Engineer: The target is a DUF1871 domain-containing protein from Planomicrobium.

Target sequence: MVNEEMNKQAGIIMEEWDPLALGGGMYSNPIIDVIEQLQLLDDPSGLAKQIQSIYQISFGIWIPLEKCVAVSYKLLALKFEAKNII

Starting minibinder: NNRRRSSSEEEEEEEEEALRIYREAMRTNNEITDKIIKKRGADDPEVARIISKFEAARIFMEELMAA

In silico complex, binder last:
């Protein structure tokens, strides 16, 4: 239950992030991969590097790391709320 | 109104955007770490580990922005 709600909310964050300005629904596969990494990682820079790599593999496009770090913090805030660490 | 002189102005706009992103990320970093400390206490080993990782991420971000 908690992980499912966390995953749903993380998906919403990543769809709204829309770093390539593609519009809704264009990021399903990379978002799945990002959510898997969110389960494994607690460090914002490590998660950011994984996000950058995932989008590079999916789209062939280098998203600036500062954007990846910023969204990583949002994802980690969500995870820590779901785990009652915040 | 159509002065796109352009690569210098684009670089300035990109730098301004990156700085806004950096400042927001650092604000969020502080909010998360403050909340964790208030909730669990700084002496909790899991809190200490998370704060250490967030500090490393802050340093990473500073190095990135200095480049």
């Amino acid at each position: 239950m908690v992980n499912e709600e966390m995953n749903k909310q993380a998906g919403i964050i990543m769809e709204e992030w829309d770093p390539l300005a593609l519009g809704g629904g264009m990021y399903s596969n990379p978002i799945i991969d990002v959510i898997e990494q969110l389960q494994l990682l607690d460090d914002p820079s490590g998660l950011a590097k994984q996000i950058q790599s995932i989008y590079q593999i999916s789209f062939g496009i280098w998203i600036p790391l500062e954007k990846c770090v910023a969204v990583s913090y949002k994802l980690l805030a969500l995870k820590f709320e779901a785990k009652n660490i915040i | 109104n159509n002065r796109r002189r352009s690569s210098s102005e684009e670089e300035e706009e990109e730098e301004e955007e990156a700085l806004r992103i950096y400042r927001e990320a650092m604000r969020t970093n502080n909010e998360i770490t403050d909340k964790i400390i208030k909730k669990r206490g700084a002496d909790d080993p899991e809190v200490a580990r998370i704060i250490s990782k967030f500090e490393a991420a802050r340093i990473f971000m500073e190095e990135l922005m200095a480049a």

Analyst: Every structure and outcome here is a computed prediction, untested by experiment.

Engineer: Should I50W go into the affinity-maturation round?

Analyst: Optional; predicted binding seems unaffected, so the starting design remains the incumbent. On the binder's second helix, tryptophan keeps isoleucine's contacts with target F80 and I85 and reaches D42 too. Binder A18 and I36 each lose a contact, perhaps offsetting that.

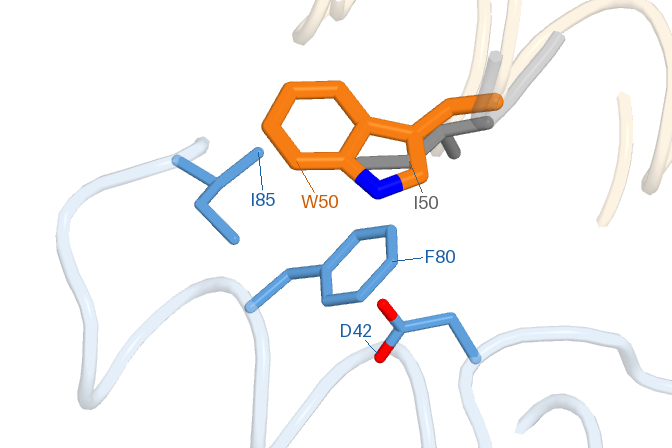
I50W beside target D42, F80 and I85, with the old side chain gray, the new one orange and target residues blue. Throughout, dashed lines are the polar contacts of just the one model drawn; the text goes by what most predictions agree on, which may be fewer bonds.

Engineer: Might the N29Y plus L64V variant be expected to bind more poorly?

Analyst: No; predicted binding is similar, and the incumbent stays. On the first helix, Y29 still rests against target Y73 but lacks asparagine's hydrogen bond to it. The shorter V64 keeps target L65 and loses E66. New polar contacts from binder K35 and K39 may compensate.

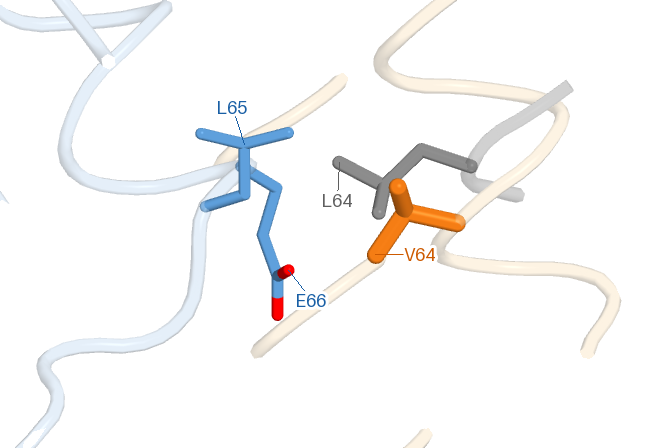
L64V with target L65 and E66.

Engineer: With K39Y and F54Y, is binding tightened or loosened?

Analyst: Greatly loosened, by the look of the prediction, with no reliable placement of the binder. Binder K39 lay against target I85, and F54 among P44, Y73, L76 and F80. That greasy patch may resist a hydroxyl, though either mutation could be responsible.

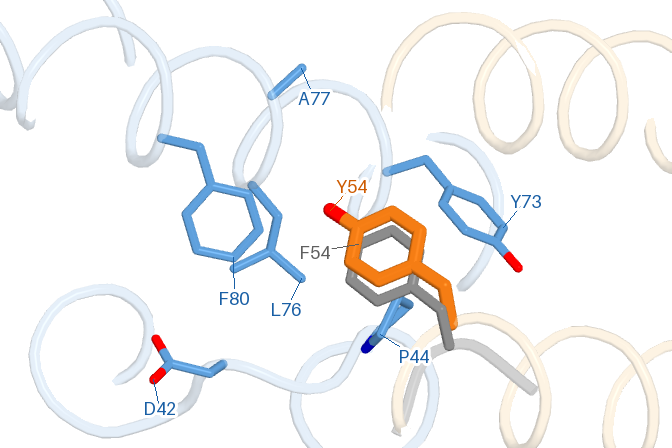
F54Y amid target P44, Y73, L76 and F80.

Engineer: Give me a call on I50K with A57L: keep, cut, or indifferent?

Analyst: Cut; modelled binding worsens sharply, and no dependable complex emerges. Lysine could bring a charge against target F80 and I85, while leucine may crowd target P44, where alanine fitted. Their effects can't be separated.

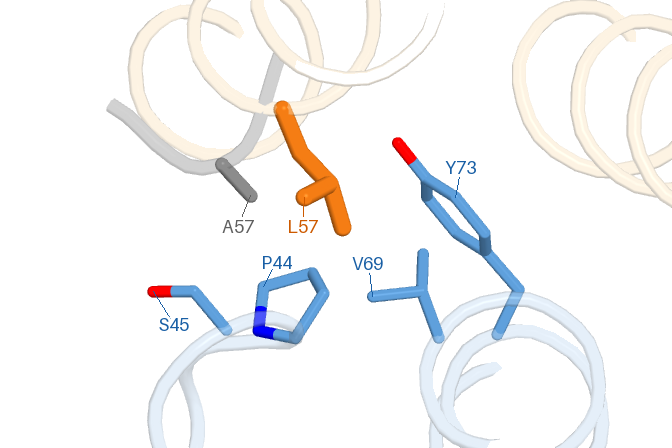
A57L near target P44, S45, V69 and Y73.

Engineer: Verdict on F54R?

Analyst: Strongly detrimental in the prediction, leaving the binding position uncertain. This mutation stands alone, so binder position 54 clearly matters. Replacing its ring with a charged group presumably suits the hydrophobic patch around target L76 and F80 badly.

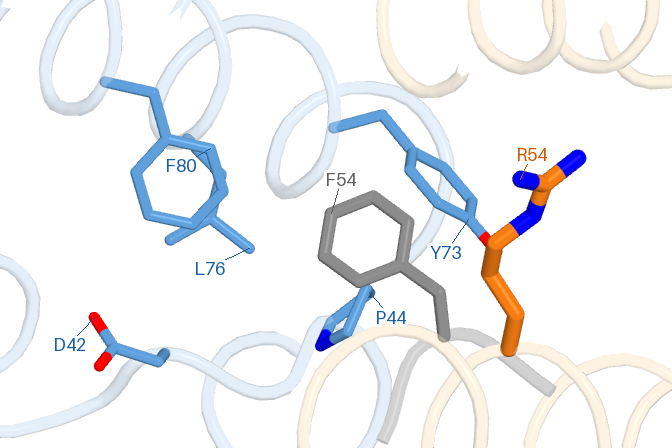
F54R overlaid on the incumbent's pose, with target P44, Y73, L76 and F80.

Engineer: Should A18N with K39I go forward?

Analyst: Optional; computed binding is about level, so the incumbent stands. Binder N18 only grazes target E66, which alanine sat against, and I39 meets target I86 instead of I85. Both positions appear to have some latitude.

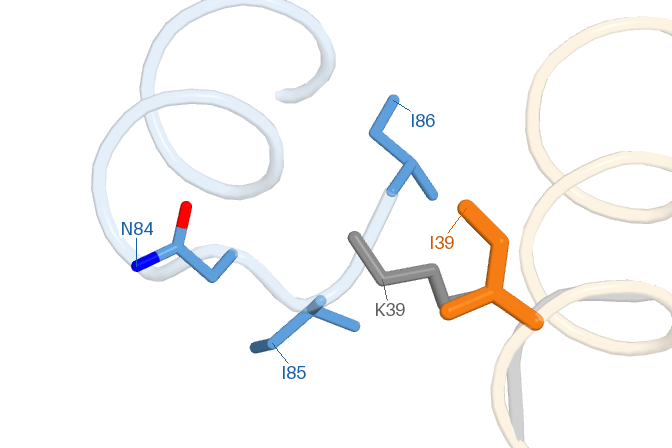
K39I beside target N84, I85 and I86.

Engineer: Would you expect poorer binding from N30D with L64I?

Analyst: No; it is predicted to bind better and becomes the incumbent. Binder position 30 has no lasting target contact as either residue. I64 keeps target L65 and gives up E66, as valine did, so the contacts don't explain the gain or assign it to either mutation.

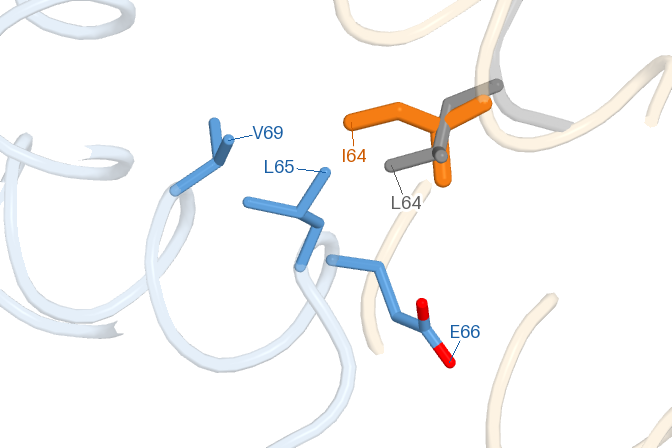
L64I with target L65, E66 and V69.

Engineer: Do A25Y and F60L tighten or loosen binding?

Analyst: They loosen it greatly in the model, which finds no convincing arrangement. Binder A25 sat against target A70 and Y73, where tyrosine may not fit. Binder F60 spanned target S45, K49, L65 and V69, a surface leucine may cover poorly. Either could do the damage.

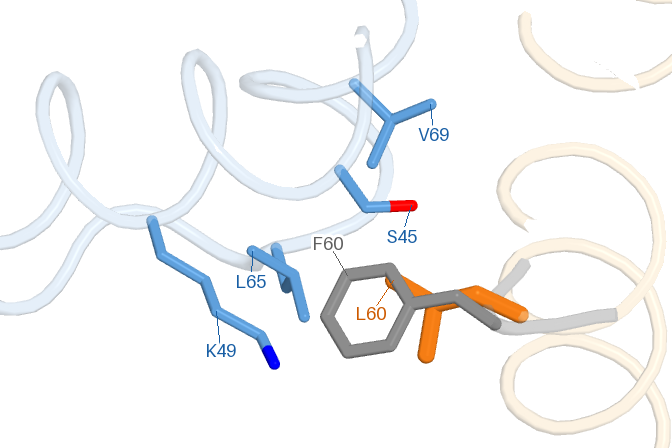
F60L facing target S45, K49, L65 and V69.

Engineer: Keep, cut, or indifferent on K39W with F60Y?

Analyst: Cut; predicted binding worsens. Y60 retains phenylalanine's partners, but W39 keeps only target I85, losing I86 and the hydrogen bond lysine made to the N84 backbone in the incumbent. Binder I36 and K53 also shed contacts. Those losses may matter, though the added hydroxyl isn't cleared.

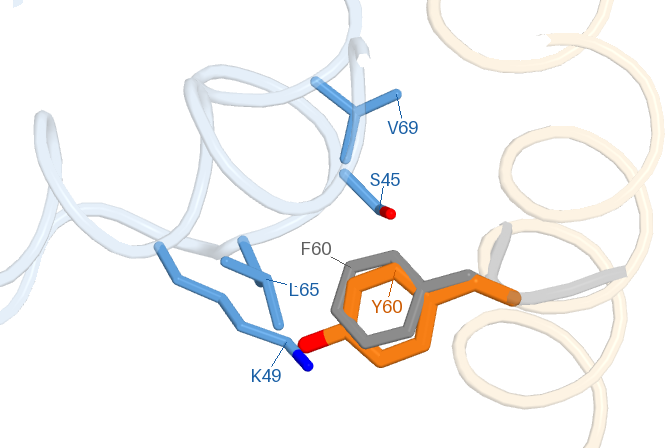
F60Y against target S45, K49, L65 and V69.

Engineer: Your verdict on N29H?

Analyst: Beneficial, as predicted, making this the incumbent. Like asparagine, histidine both touches target Y73 and hydrogen-bonds to it, while binder I36 loses target F80. A ring that retains the hydrogen bond may fit Y73 more snugly, but the contacts alone don't show why it wins.

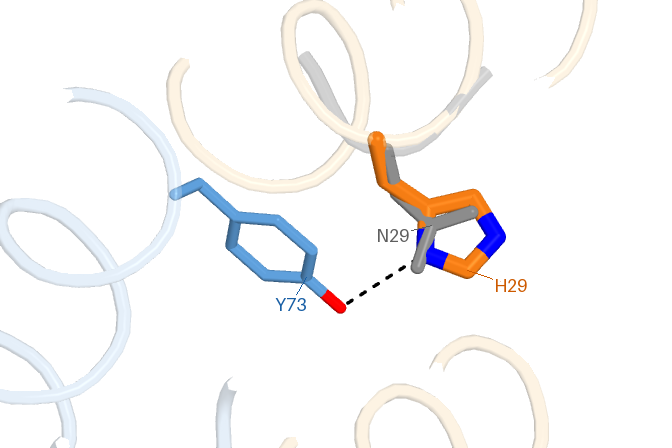
N29H beside target Y73.

Engineer: Do I21R and K35Y belong in the maturation round?

Analyst: No; they seem to undermine binding severely, with no trustworthy complex predicted. Binder I21 lay along target E66 and K67, and K35 against I86. Arginine might pair with E66 but could be repelled by K67; tyrosine's share of the loss is unknown.

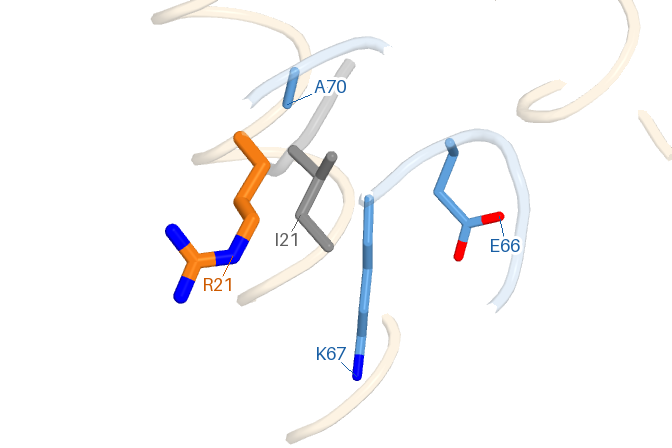
I21R near target E66, K67 and A70.

Engineer: Might S6G with R40L bind more poorly?

Analyst: No; modelled binding improves, and this variant is now the incumbent. Binder position 6, in a loop, makes no stable target contact either way. R40 only brushed target I85, whereas L40 settles against it, and binder K39 shifts from I86 to I85. Hydrophobic packing is a plausible cause, although S6G isn't tested separately.

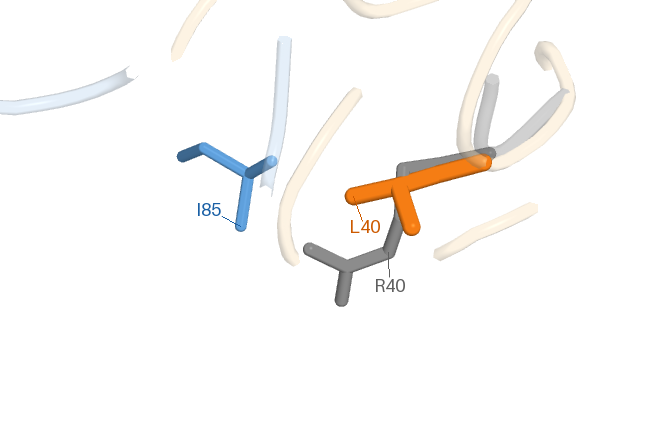
R40L next to target I85.

Engineer: With I32L and F54W, is binding tighter or looser?

Analyst: Much looser, according to the prediction. Binder L32 keeps target A77 but loses Y73 and F80. W54 retains phenylalanine's partners and adds a hydrogen bond to the target's D42 backbone, which doesn't rescue the variant. Isoleucine's shape may matter, or tryptophan may be too large.

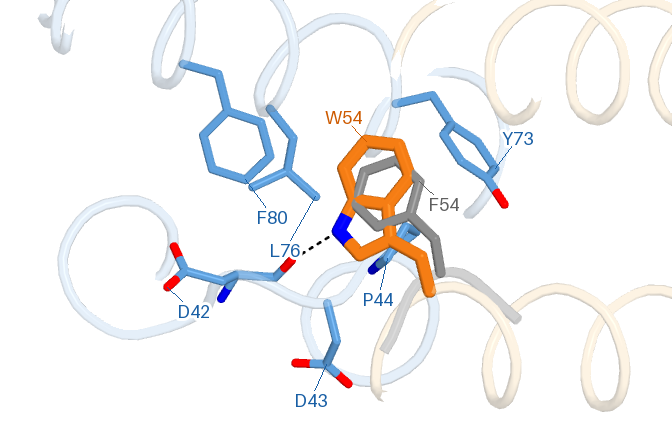
F54W among target D42, P44, Y73, L76 and F80.

Engineer: What's your call on I50M?

Analyst: Cut; computed binding worsens. In the incumbent, binder I50 touches target F80; methionine meets I85 instead, while binder I36 makes the reverse swap. Keeping F80 within reach of position 50 may matter, consistent with the tolerated tryptophan.

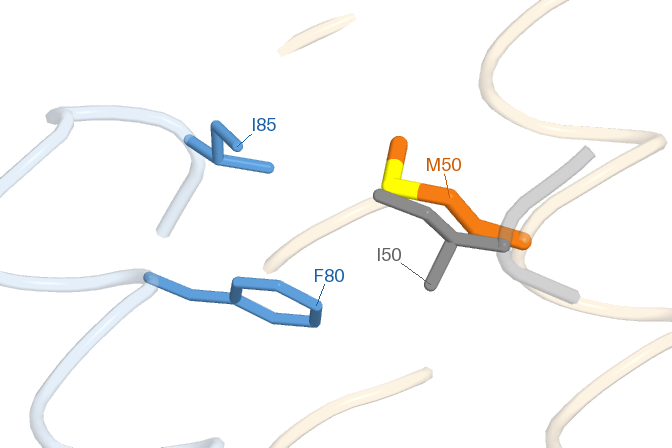
I50M with target F80 and I85.

Engineer: Verdict on H29Y with F60N?

Analyst: Predicted to be severely detrimental. Binder Y29 loses the hydrogen bond to target Y73. N60 merely skims target L65 and abandons S45, K49 and V69. Since Y29 was tolerated in an earlier pairing, I suspect the lost phenylalanine, though histidine's advantage goes too.

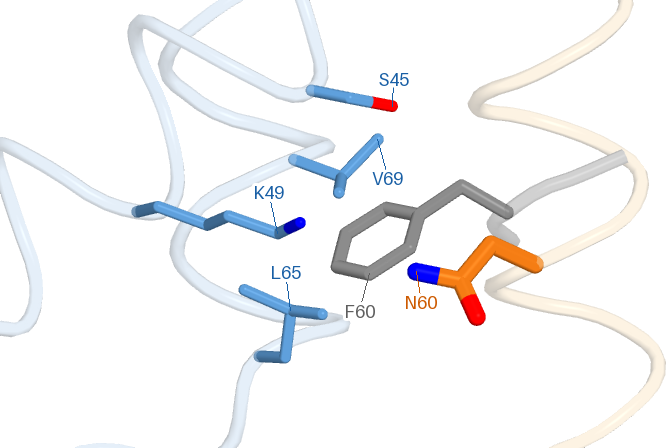
F60N opposite target S45, K49, L65 and V69.

Engineer: Should I21T go into the maturation round?

Analyst: Optional; predicted binding seems unchanged, and the incumbent keeps I21. Threonine maintains the contacts with target E66 and K67. It branches close to the backbone like isoleucine, which may suffice beside these charged residues.

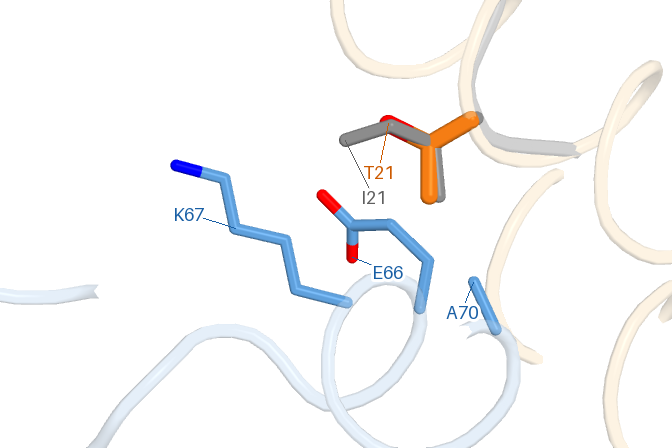
I21T alongside target E66, K67 and A70.

Engineer: Might A25Q with F54L be expected to bind more poorly?

Analyst: Yes, far poorer binding is expected. Binder Q25 keeps target Y73 but trades A70 for V69. L54 holds target P44 and Y73 while losing L76 and F80, and binder M26 and I32 lose Y73. Leucine probably underfills the patch, but glutamine could also disturb the fit.

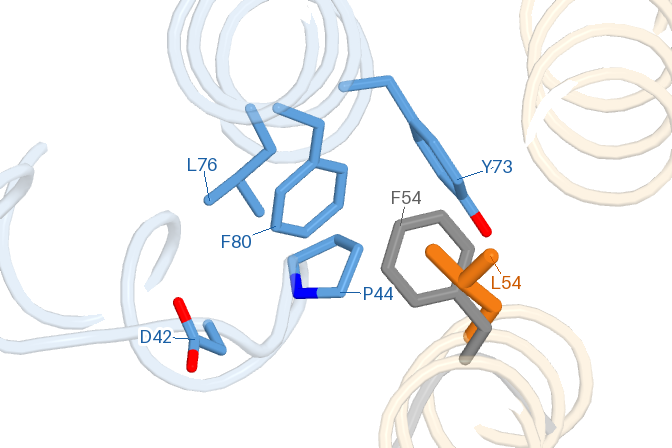
F54L within reach of target P44 and Y73, with L76 and F80 also drawn.

Engineer: Which design comes out best?

Analyst: The one carrying N30D, L64I, N29H, S6G and R40L. Its predicted binding is far better than the starting design's, with a confidently modelled interface.

Final sequence: NNRRRGSSEEEEEEEEEALRIYREAMRTHDEITDKIIKKLGADDPEVARIISKFEAARIFMEEIMAA

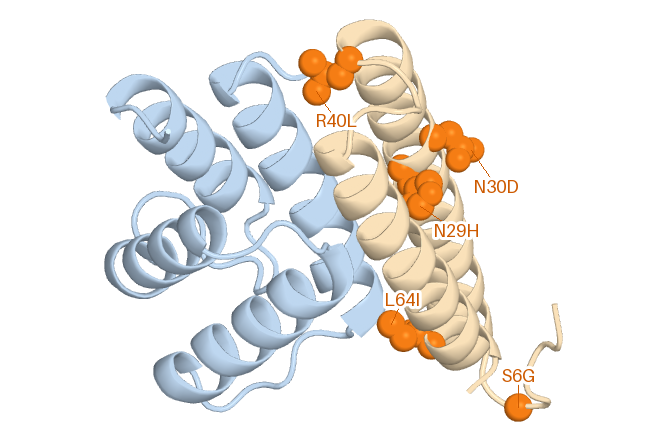
The whole final complex, with the target pale blue, the binder pale orange and side chains that differ from the start as orange spheres.

Engineer: What does this target want from a binder?

Analyst: The predictions favor a largely hydrophobic face across two helices. Binder F54 covers target P44, Y73, L76 and F80, and F60 covers S45, K49, L65 and V69. Every variant replacing either phenylalanine fares worse, though only F54R isolates the effect.

Around target Y73, they favor histidine at binder position 29, with its ring and hydrogen bond, and isoleucine at 32. Binder I50 against target F80, L40 against I85 and I64 against L65 extend the hydrophobic contact, while position 21 accepts threonine as well as isoleucine.

They argue against arginine at 54 and methionine at 50. On the weaker evidence of paired mutations, they also discourage enlarging binder A25 or A57, charging positions 21 or 50, and placing aromatics at 39.